Antibody variants against a MazG-like domain

A helical lysine, contacted by both antibody chains, was the most distinctive residue of this site on the NTP pyrophosphohydrolase MazG-like domain-containing protein.

Target sequence: MEIDKFQKLIEEMYLKKDAKRGLSKTFMWFTEEVGELSRALRENNKEALKKEFADVLAWLFTLASLSGIKMEETIDKYTAGCPVCSRIPCACKEE

Starting antibody Fv: VH: QVQLVQSGAEVKKPGASVKVSCKAFGYTFTVSFIHWVRQAPGQGLEWVGWIHPNSGITNYAQKFQGRVTMTRDTSISTAYMELSRLRSDDTAVYYCARGDNEIVALDIWGQGTMVTVSS VL: DIQMTQSPSSVSASVGDRVTIACRASESLVDTVNWYQQRPGKAPQLLIYADDNLYSGVPSRFSGSGSGTDFTLTINSLQPEDFATYYCQQTDSFPFTFGGGTKLEIK

A model of the two together, with the target as the first chain:
């Protein structure tokens, strides 16, 4: 599934609810879901981990939609390699 | 200076359609919802629906479902509301308003467009 | 649909008075009630959002309060520019319904 089609699907499912919840409350739910992902990473349960990644992804796309951001455009930052060194793999030194 | 500027007054006969425009100035049109609210003479405010300019997704009050169409043209920062099969009780001032997504309120309003439906 | 019942429908008051306008929702609401002012011949303007938050640029004599089904707008020390019609609105559920309005008149 393409990124733009996934964003459209998430909008079709949830945008009405998002419109009345607002950006601030949506961000609060996103941070809670990131916390659930953190817990799933510590518990080493692959099925729970897949679910939490999916949930974090859906909330992130919701934030983008409410902010007027097309997610397919955001990946352009990385399509020509590392945004700093332009290489694949990245050649920047770790600091 | 943020503002919404609407098209001029319309006089229509029953059964016709009307299309009202709402042009946004002073902010990025795609980051907020555009709501439409109407007010019959001497009456209160009635929510018609909204459009999400970035996606084009709409949400209409049940009362208007099947008669209202909301659209937008992001290249000119303009929203539209079209109401079909007009009746005399559709006579009202039609407002567009910016729905701020953080506070979930109508923080900037257009000046209103009077639509008169008479035989 | 959530119904918003405003009272009184009109009130007469003098400059300097304290006025309270009530709005009752048909269902319990949390942080989803807005208040608007409409002067004659003008578009509405936002005063209060999410029950009790003062919108930017609105004078501090305006305040909102309430919870559950009962909400109030209070205007302390009325000014001449405050004579207008006031509307509550809920944003909990679509359609985003308004109250019937309260006309505040000088007399």
């Amino acid at each position: 599934m393409e990124i733009d089609k996934f964003q459209k699907l998430i909008e079709e499912m949830y945008l009405k609810k998002d419109a009345k919840r607002g950006l601030s409350k949506t961000f609060m739910w996103f941070t809670e879901e990131v916390g659930e992902l953190s817990r799933a990473l510590r518990e080493n349960n692959k099925e729970a981990l897949k679910k939490e990644f999916a949930d974090v992804l859906a909330w992130l796309f919701t934030l983008a939609s409410l902010s007027g951001i097309k997610m397919e455009e955001t990946i352009d930052k990385y399509t020509a390699g590392c945004p700093v060194c332009s290489r694949i793999p990245c050649a920047c030194k770790e600091e | 200076q943020v503002q919404l500027v609407q098209s001029g007054a319309e006089v229509k006969k029953p059964g016709a359609s009307v299309k009202v425009s709402c042009k946004a100035f002073g902010y990025t049109f795609t980051v907020s919802f555009i709501h439409w609210v109407r007010q019959a003479p001497g009456q209160g405010l009635e929510w018609v629906g909204w459009i999400h300019p970035n996606s084009g997704i709409t949400n209409y009050a049940q009362k208007f479902q099947g008669r209202v169409t909301m659209t937008r043209d992001t290249s000119i920062s303009t929203a539209y509301m079209e109401l079909s099969r007009l009746r005399s009780d559709d006579t009202a001032v039609y407002y567009c308003a910016r729905g701020d997504n953080e506070i979930v309120a109508l923080d900037i309003w257009g000046q209103g467009t009077m639509v008169t439906v008479s035989s | 649909d959530i119904q918003m019942t405003q009272s009184p429908s009109s009130v007469s008051a003098s400059v300097g008075d304290r006025v309270t306008i009530a709005c009752r929702a048909s269902e319990s609401l949390v942080d989803t009630v807005n208040w608007y002012q409409q002067r004659p011949g003008k578009a509405p303007q936002l005063l209060i959002y999410a029950d009790d938050n003062l919108y930017s640029g609105v004078p501090s004599r305006f305040s909102g309060s309430g919870s559950g089904t009962d909400f109030t707008l209070t205007i302390n020390s009325l000014q001449p520019e405050d004579f207008a019609t006031y509307y509550c609105q809920q944003t909990d559920s679509f359609p985003f319904t308004f109250g019937g309005g309260t006309k505040l008149e000088i007399k």

That lysine, Lys20, lay beside a hydrophobic patch formed by Leu15, Ala19 and Leu66. The prefixes H: and L: mark the antibody's heavy and light chains, target residues carry none, and numbering is sequential along each chain. All structures and effects on binding were computed predictions, not measurements.

Trial 1. With glutamate in place of L:Thr91, the prediction was much looser binding. This CDR-L3 threonine had only grazed Lys20, and the variant could not be placed reliably on the target, so contacts did not explain the loss. The starting antibody remained the working design.

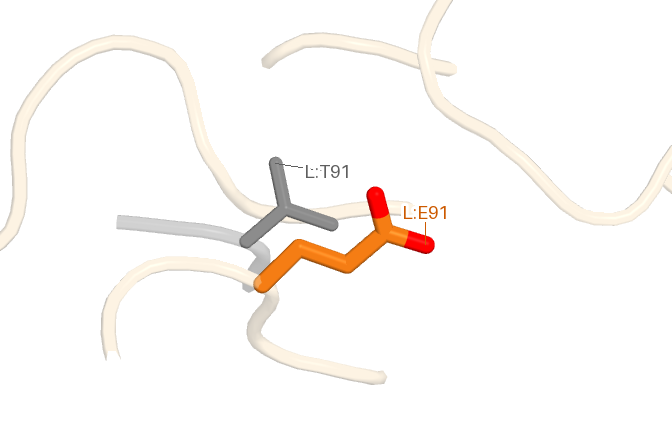
Glutamate (orange) in place of L:Thr91 (gray), with no target residue (blue in other close-ups) near enough to draw. Here and below, any dashes link polar atoms that lie close in one sampled model; the text counts only contacts that most of the models share.

Trial 2. Judged against the working design, tyrosine in place of L:Phe94 conferred improved predicted binding. The CDR-L3 ring still lay against Lys16 and Lys20, and the residue now also hydrogen-bonded to the Lys16 backbone. The hydroxyl probably added a polar anchor at no cost to packing. The change was kept.

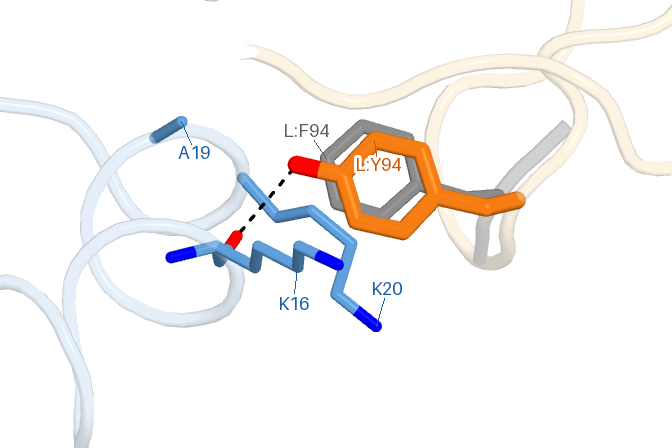
Tyrosine in place of L:Phe94, with Lys16, Ala19 and Lys20.

Trial 3. Introducing aspartate in place of L:Thr91 left predicted affinity essentially unchanged. Like threonine, aspartate scarcely reached Lys20, and it formed no salt bridge despite its complementary charge. Threonine was retained.

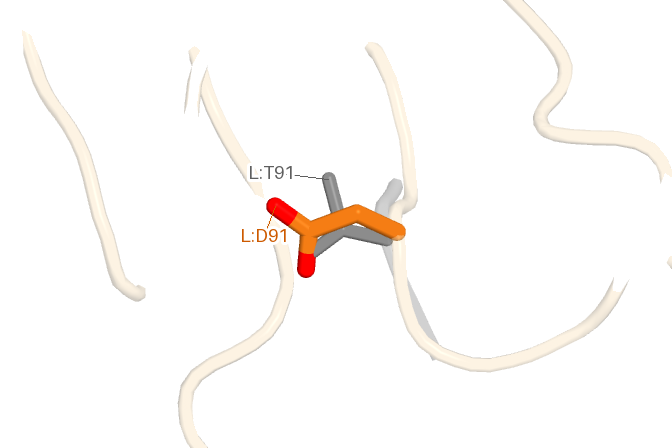
Aspartate in place of L:Thr91, with no target residue in drawing range.

Trial 4. The form with arginine in place of H:Phe33 and glutamate in place of L:Thr91 was predicted to perform far worse than the working design. In CDR-H1, H:Phe33 had covered Leu15, Ala19 and Leu66, a surface unlikely to suit a charge. However, the glutamate alone had been damaging in trial 1, so the arginine's share was unclear. The variant had no dependable bound model and was dropped.

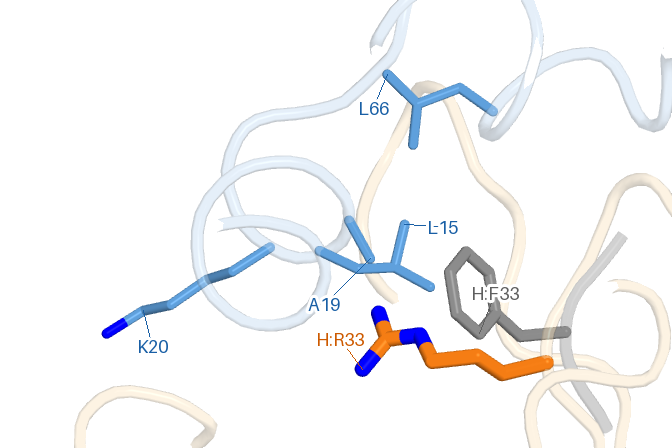
Arginine in place of H:Phe33, with Leu15, Ala19, Lys20 and Leu66.

Trial 5. For arginine in place of H:Thr30, binding was expected to hold. The CDR-H1 threonine had brushed Gly68, whereas arginine came near the likewise positive Lys70, and H:Val31 lost its packing against Ser67. Flexible side chains at the interface rim may have softened the repulsion. The change was not adopted.

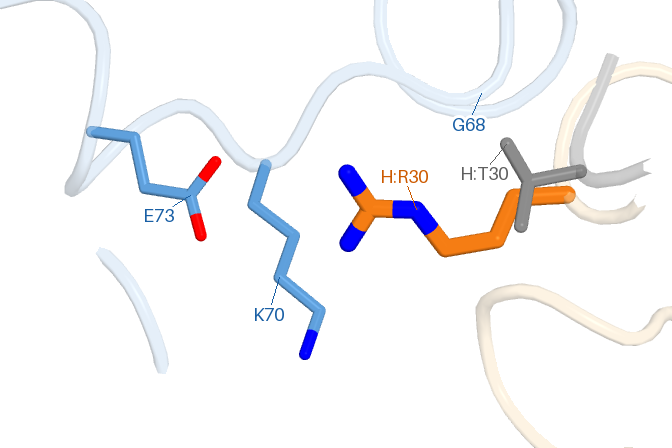
Arginine in place of H:Thr30, with Gly68, Lys70 and Glu73.

Trial 6. With phenylalanine in place of H:Asn101, modelled binding was looser. This CDR-H3 position kept its backbone-to-backbone hydrogen bond with Leu23 and gained packing there. In the starting design, asparagine had also bonded to the Leu66 backbone, suggesting a polar role that a ring could not fill. Asparagine stayed.

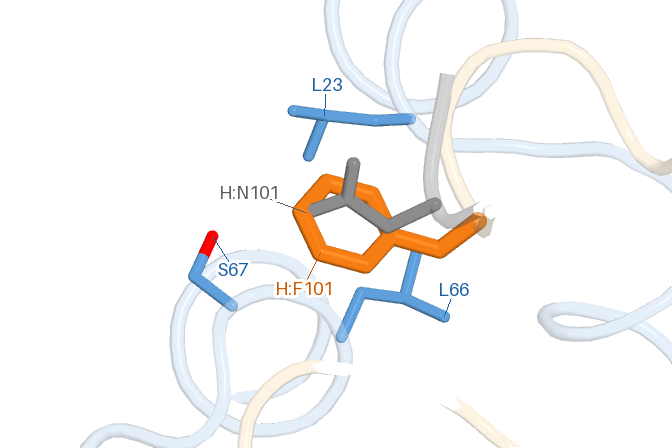
Phenylalanine in place of H:Asn101, with Leu23, Leu66 and Ser67.

Trial 7. Relative to the working design, leucine in place of H:Phe33 with methionine in place of H:Ser55 conferred greatly diminished predicted binding. The phenylalanine had rested on the hydrophobic patch, while the CDR-H2 serine had only skimmed Glu11 and Leu15. Losing the broad ring was a plausible cause, but neither change was tested alone and no reliable complex emerged. Both were discarded.

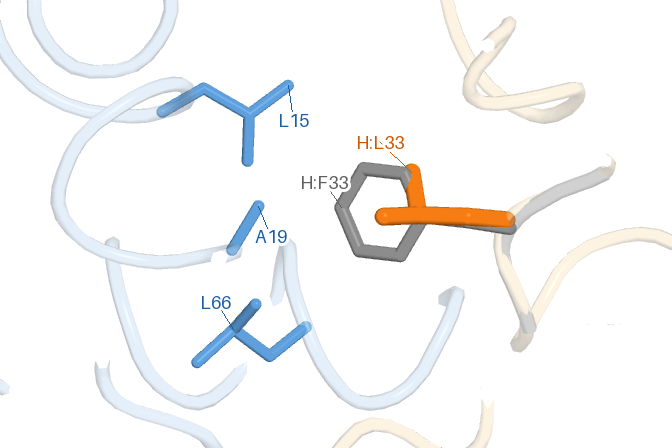
Leucine in place of H:Phe33, overlaid on the earlier design's pose, with Leu15, Ala19 and Leu66.

Trial 8. Introducing tyrosine in place of L:Thr91 and aspartate in place of L:Ser93 increased predicted affinity. Both original CDR-L3 residues had made only marginal contact with Lys20. The tyrosine did likewise, but the aspartate formed a salt bridge with it. Elsewhere, the H:Ser55 backbone gained a hydrogen bond to Lys8. Charge pairing offered a possible explanation, although this trial did not separate the changes. Both were carried forward.

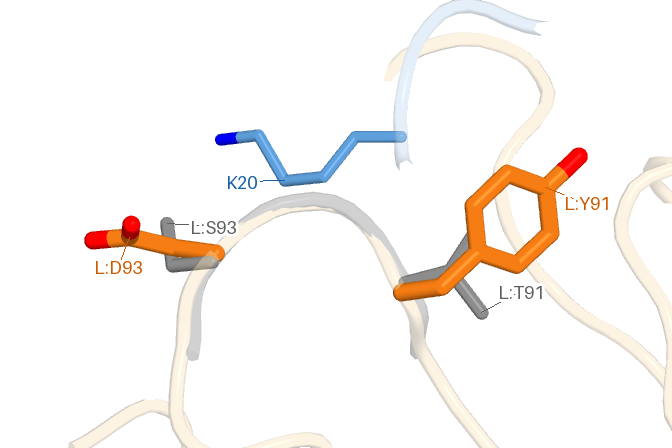
Aspartate in place of L:Ser93 and tyrosine in place of L:Thr91, with Lys20.

Trial 9. The form with glycine in place of H:Val31 and isoleucine in place of H:Val104 was computed to perform on a par with the working design. Glycine gave up the CDR-H1 packing against Ser67, while the larger isoleucine in CDR-H3 reached Gly22 as well as Lys20. H:Glu102 also gained a hydrogen bond to Ser24. These effects may have cancelled or each been small. Neither change was kept.

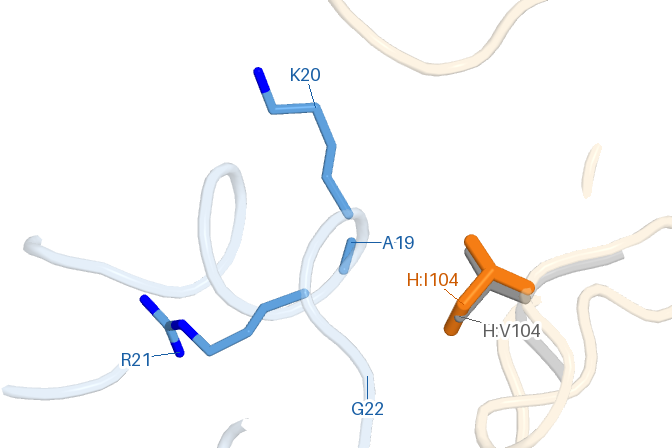
Isoleucine in place of H:Val104, with Ala19, Lys20, Arg21 and Gly22.

Trial 10. For threonine in place of L:Tyr91, binding was expected to stay level. Either residue only grazed Lys20, and the bond between H:Glu102 and Ser24 appeared again. Since the tyrosine seemed dispensable, this reversal pointed to L:Asp93 as the source of the gain in trial 8. The working design retained L:Tyr91.

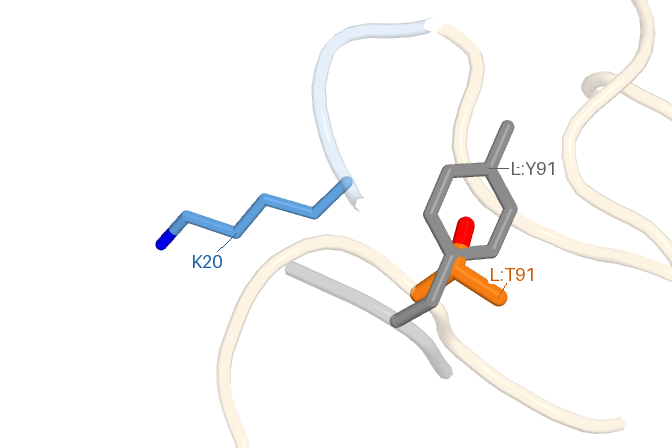
Threonine in place of L:Tyr91, with Lys20.

Trial 11. With phenylalanine in place of L:Tyr94, the prediction was looser binding. Packing against Lys16 and Lys20 survived, but the hydrogen bond to the Lys16 backbone disappeared. Elsewhere, H:Ser55 lost its bond to Lys8 and H:Glu102 gained one to Ser24. Together with trial 2, this supported a role for the hydroxyl, and tyrosine stayed.

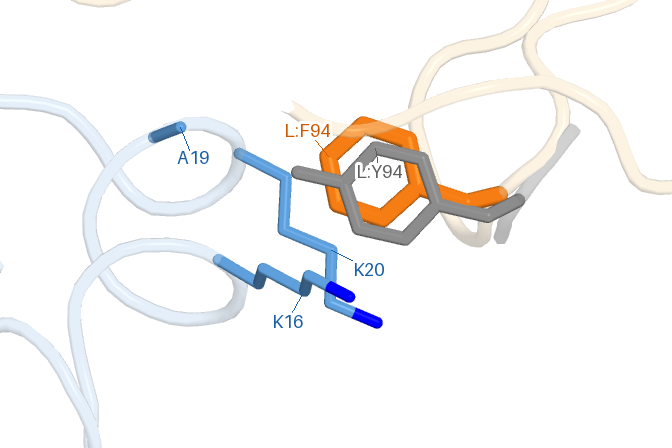
Phenylalanine in place of L:Tyr94, with Lys16, Ala19 and Lys20.

Trial 12. Judged against the working design, tyrosine in place of L:Asp92 with leucine in place of L:Phe96 conferred no appreciable difference in predicted binding. L:Tyr92 preserved the hydrogen bond to Lys20, presumably because it ran through the backbone. The smaller leucine lost the ring's contact with Lys20 without evident net cost. Neither CDR-L3 change was adopted.

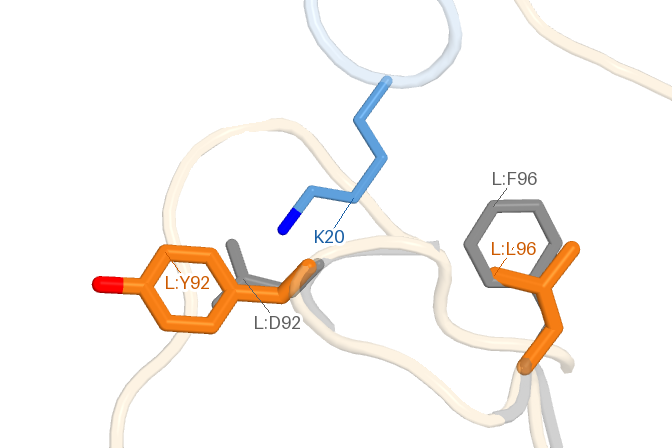
Tyrosine in place of L:Asp92 and leucine in place of L:Phe96, with Lys20.

Trial 13. Introducing arginine in place of H:Asn101 decreased predicted affinity. Arginine kept the backbone bond with Leu23 and leaned against that residue, but lost the hydrogen bond to the Leu66 backbone. As with phenylalanine, extra packing apparently could not replace the fit of a compact amide. Asparagine was retained.

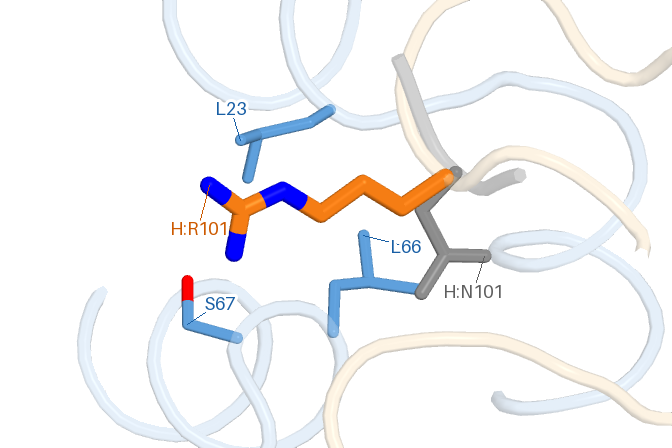
Arginine in place of H:Asn101, with Leu23, Leu66 and Ser67.

Trial 14. The form with phenylalanine in place of H:Asn54 was predicted to perform better than the working design. The CDR-H2 asparagine had rested on Gly68 alone, whereas the ring spread across Ser65 and the loop residues Gly68, Ile69 and Lys70. This broader packing seemingly outweighed the loss of a hydrogen bond from H:His52 to the Ser65 backbone. The change was kept.

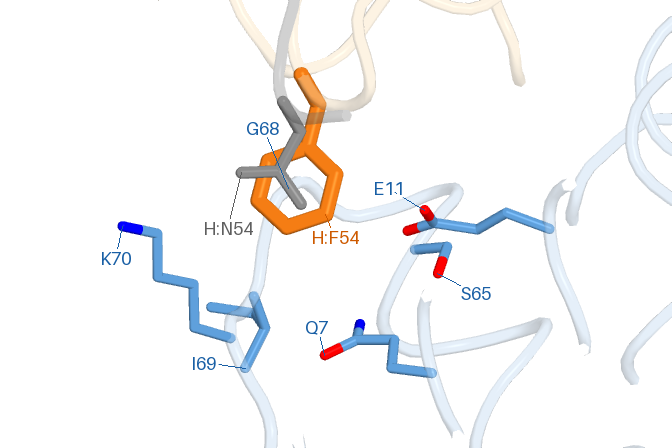
Phenylalanine in place of H:Asn54, with target residues including Ser65, Gly68, Ile69 and Lys70.

Trial 15. For alanine in place of L:Val30, binding was expected to hold. Neither residue made a persistent target contact from this CDR-L1 position, which probably explained the indifference to size. Valine stayed.

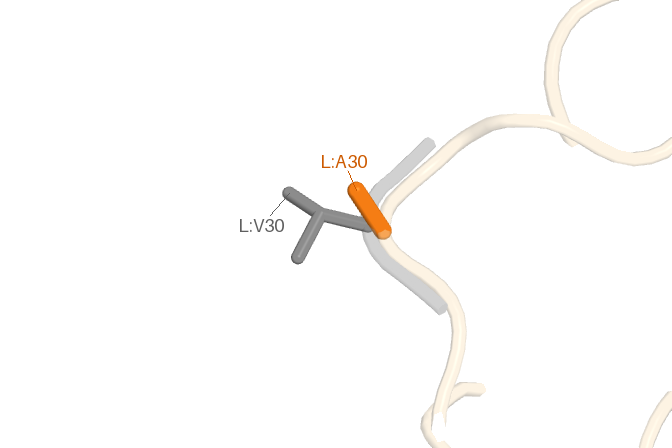
Alanine in place of L:Val30, with no target residue near enough to draw.

The best design overall came from trial 14. It carried H:Phe54, L:Tyr91, L:Asp93 and L:Tyr94, and was predicted to bind far better than the starting antibody, through a confidently modelled interface.

Final sequence: VH: QVQLVQSGAEVKKPGASVKVSCKAFGYTFTVSFIHWVRQAPGQGLEWVGWIHPFSGITNYAQKFQGRVTMTRDTSISTAYMELSRLRSDDTAVYYCARGDNEIVALDIWGQGTMVTVSS VL: DIQMTQSPSSVSASVGDRVTIACRASESLVDTVNWYQQRPGKAPQLLIYADDNLYSGVPSRFSGSGSGTDFTLTINSLQPEDFATYYCQQYDDYPFTFGGGTKLEIK

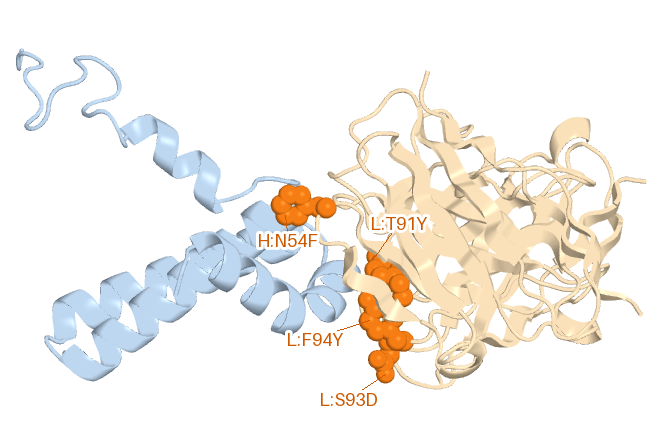
The final complex, with the target pale blue, the antibody pale orange and side chains differing from the start as orange spheres.

Overall, the predictions favored aromatic cover of the patch around Leu15 and Ala19, supplied by H:Phe33 and H:Trp50 and flanked by H:His52 and H:Ile57, although the last three were never varied. They preferred a broad ring, H:Phe54, against the Gly68 loop and a compact amide, H:Asn101, beside the Leu66 backbone. The target's lysines were met by a hydroxyl-bearing ring, L:Tyr94, at Lys16 and a carboxylate, L:Asp93, at Lys20, with an untested salt bridge from L:Asp31 to Lys25. The predictions argued against bulky replacements for H:Asn101, removal of the L:Tyr94 hydroxyl and glutamate at L:91. Replacing H:Phe33 also appeared risky, though it was tried only alongside other changes.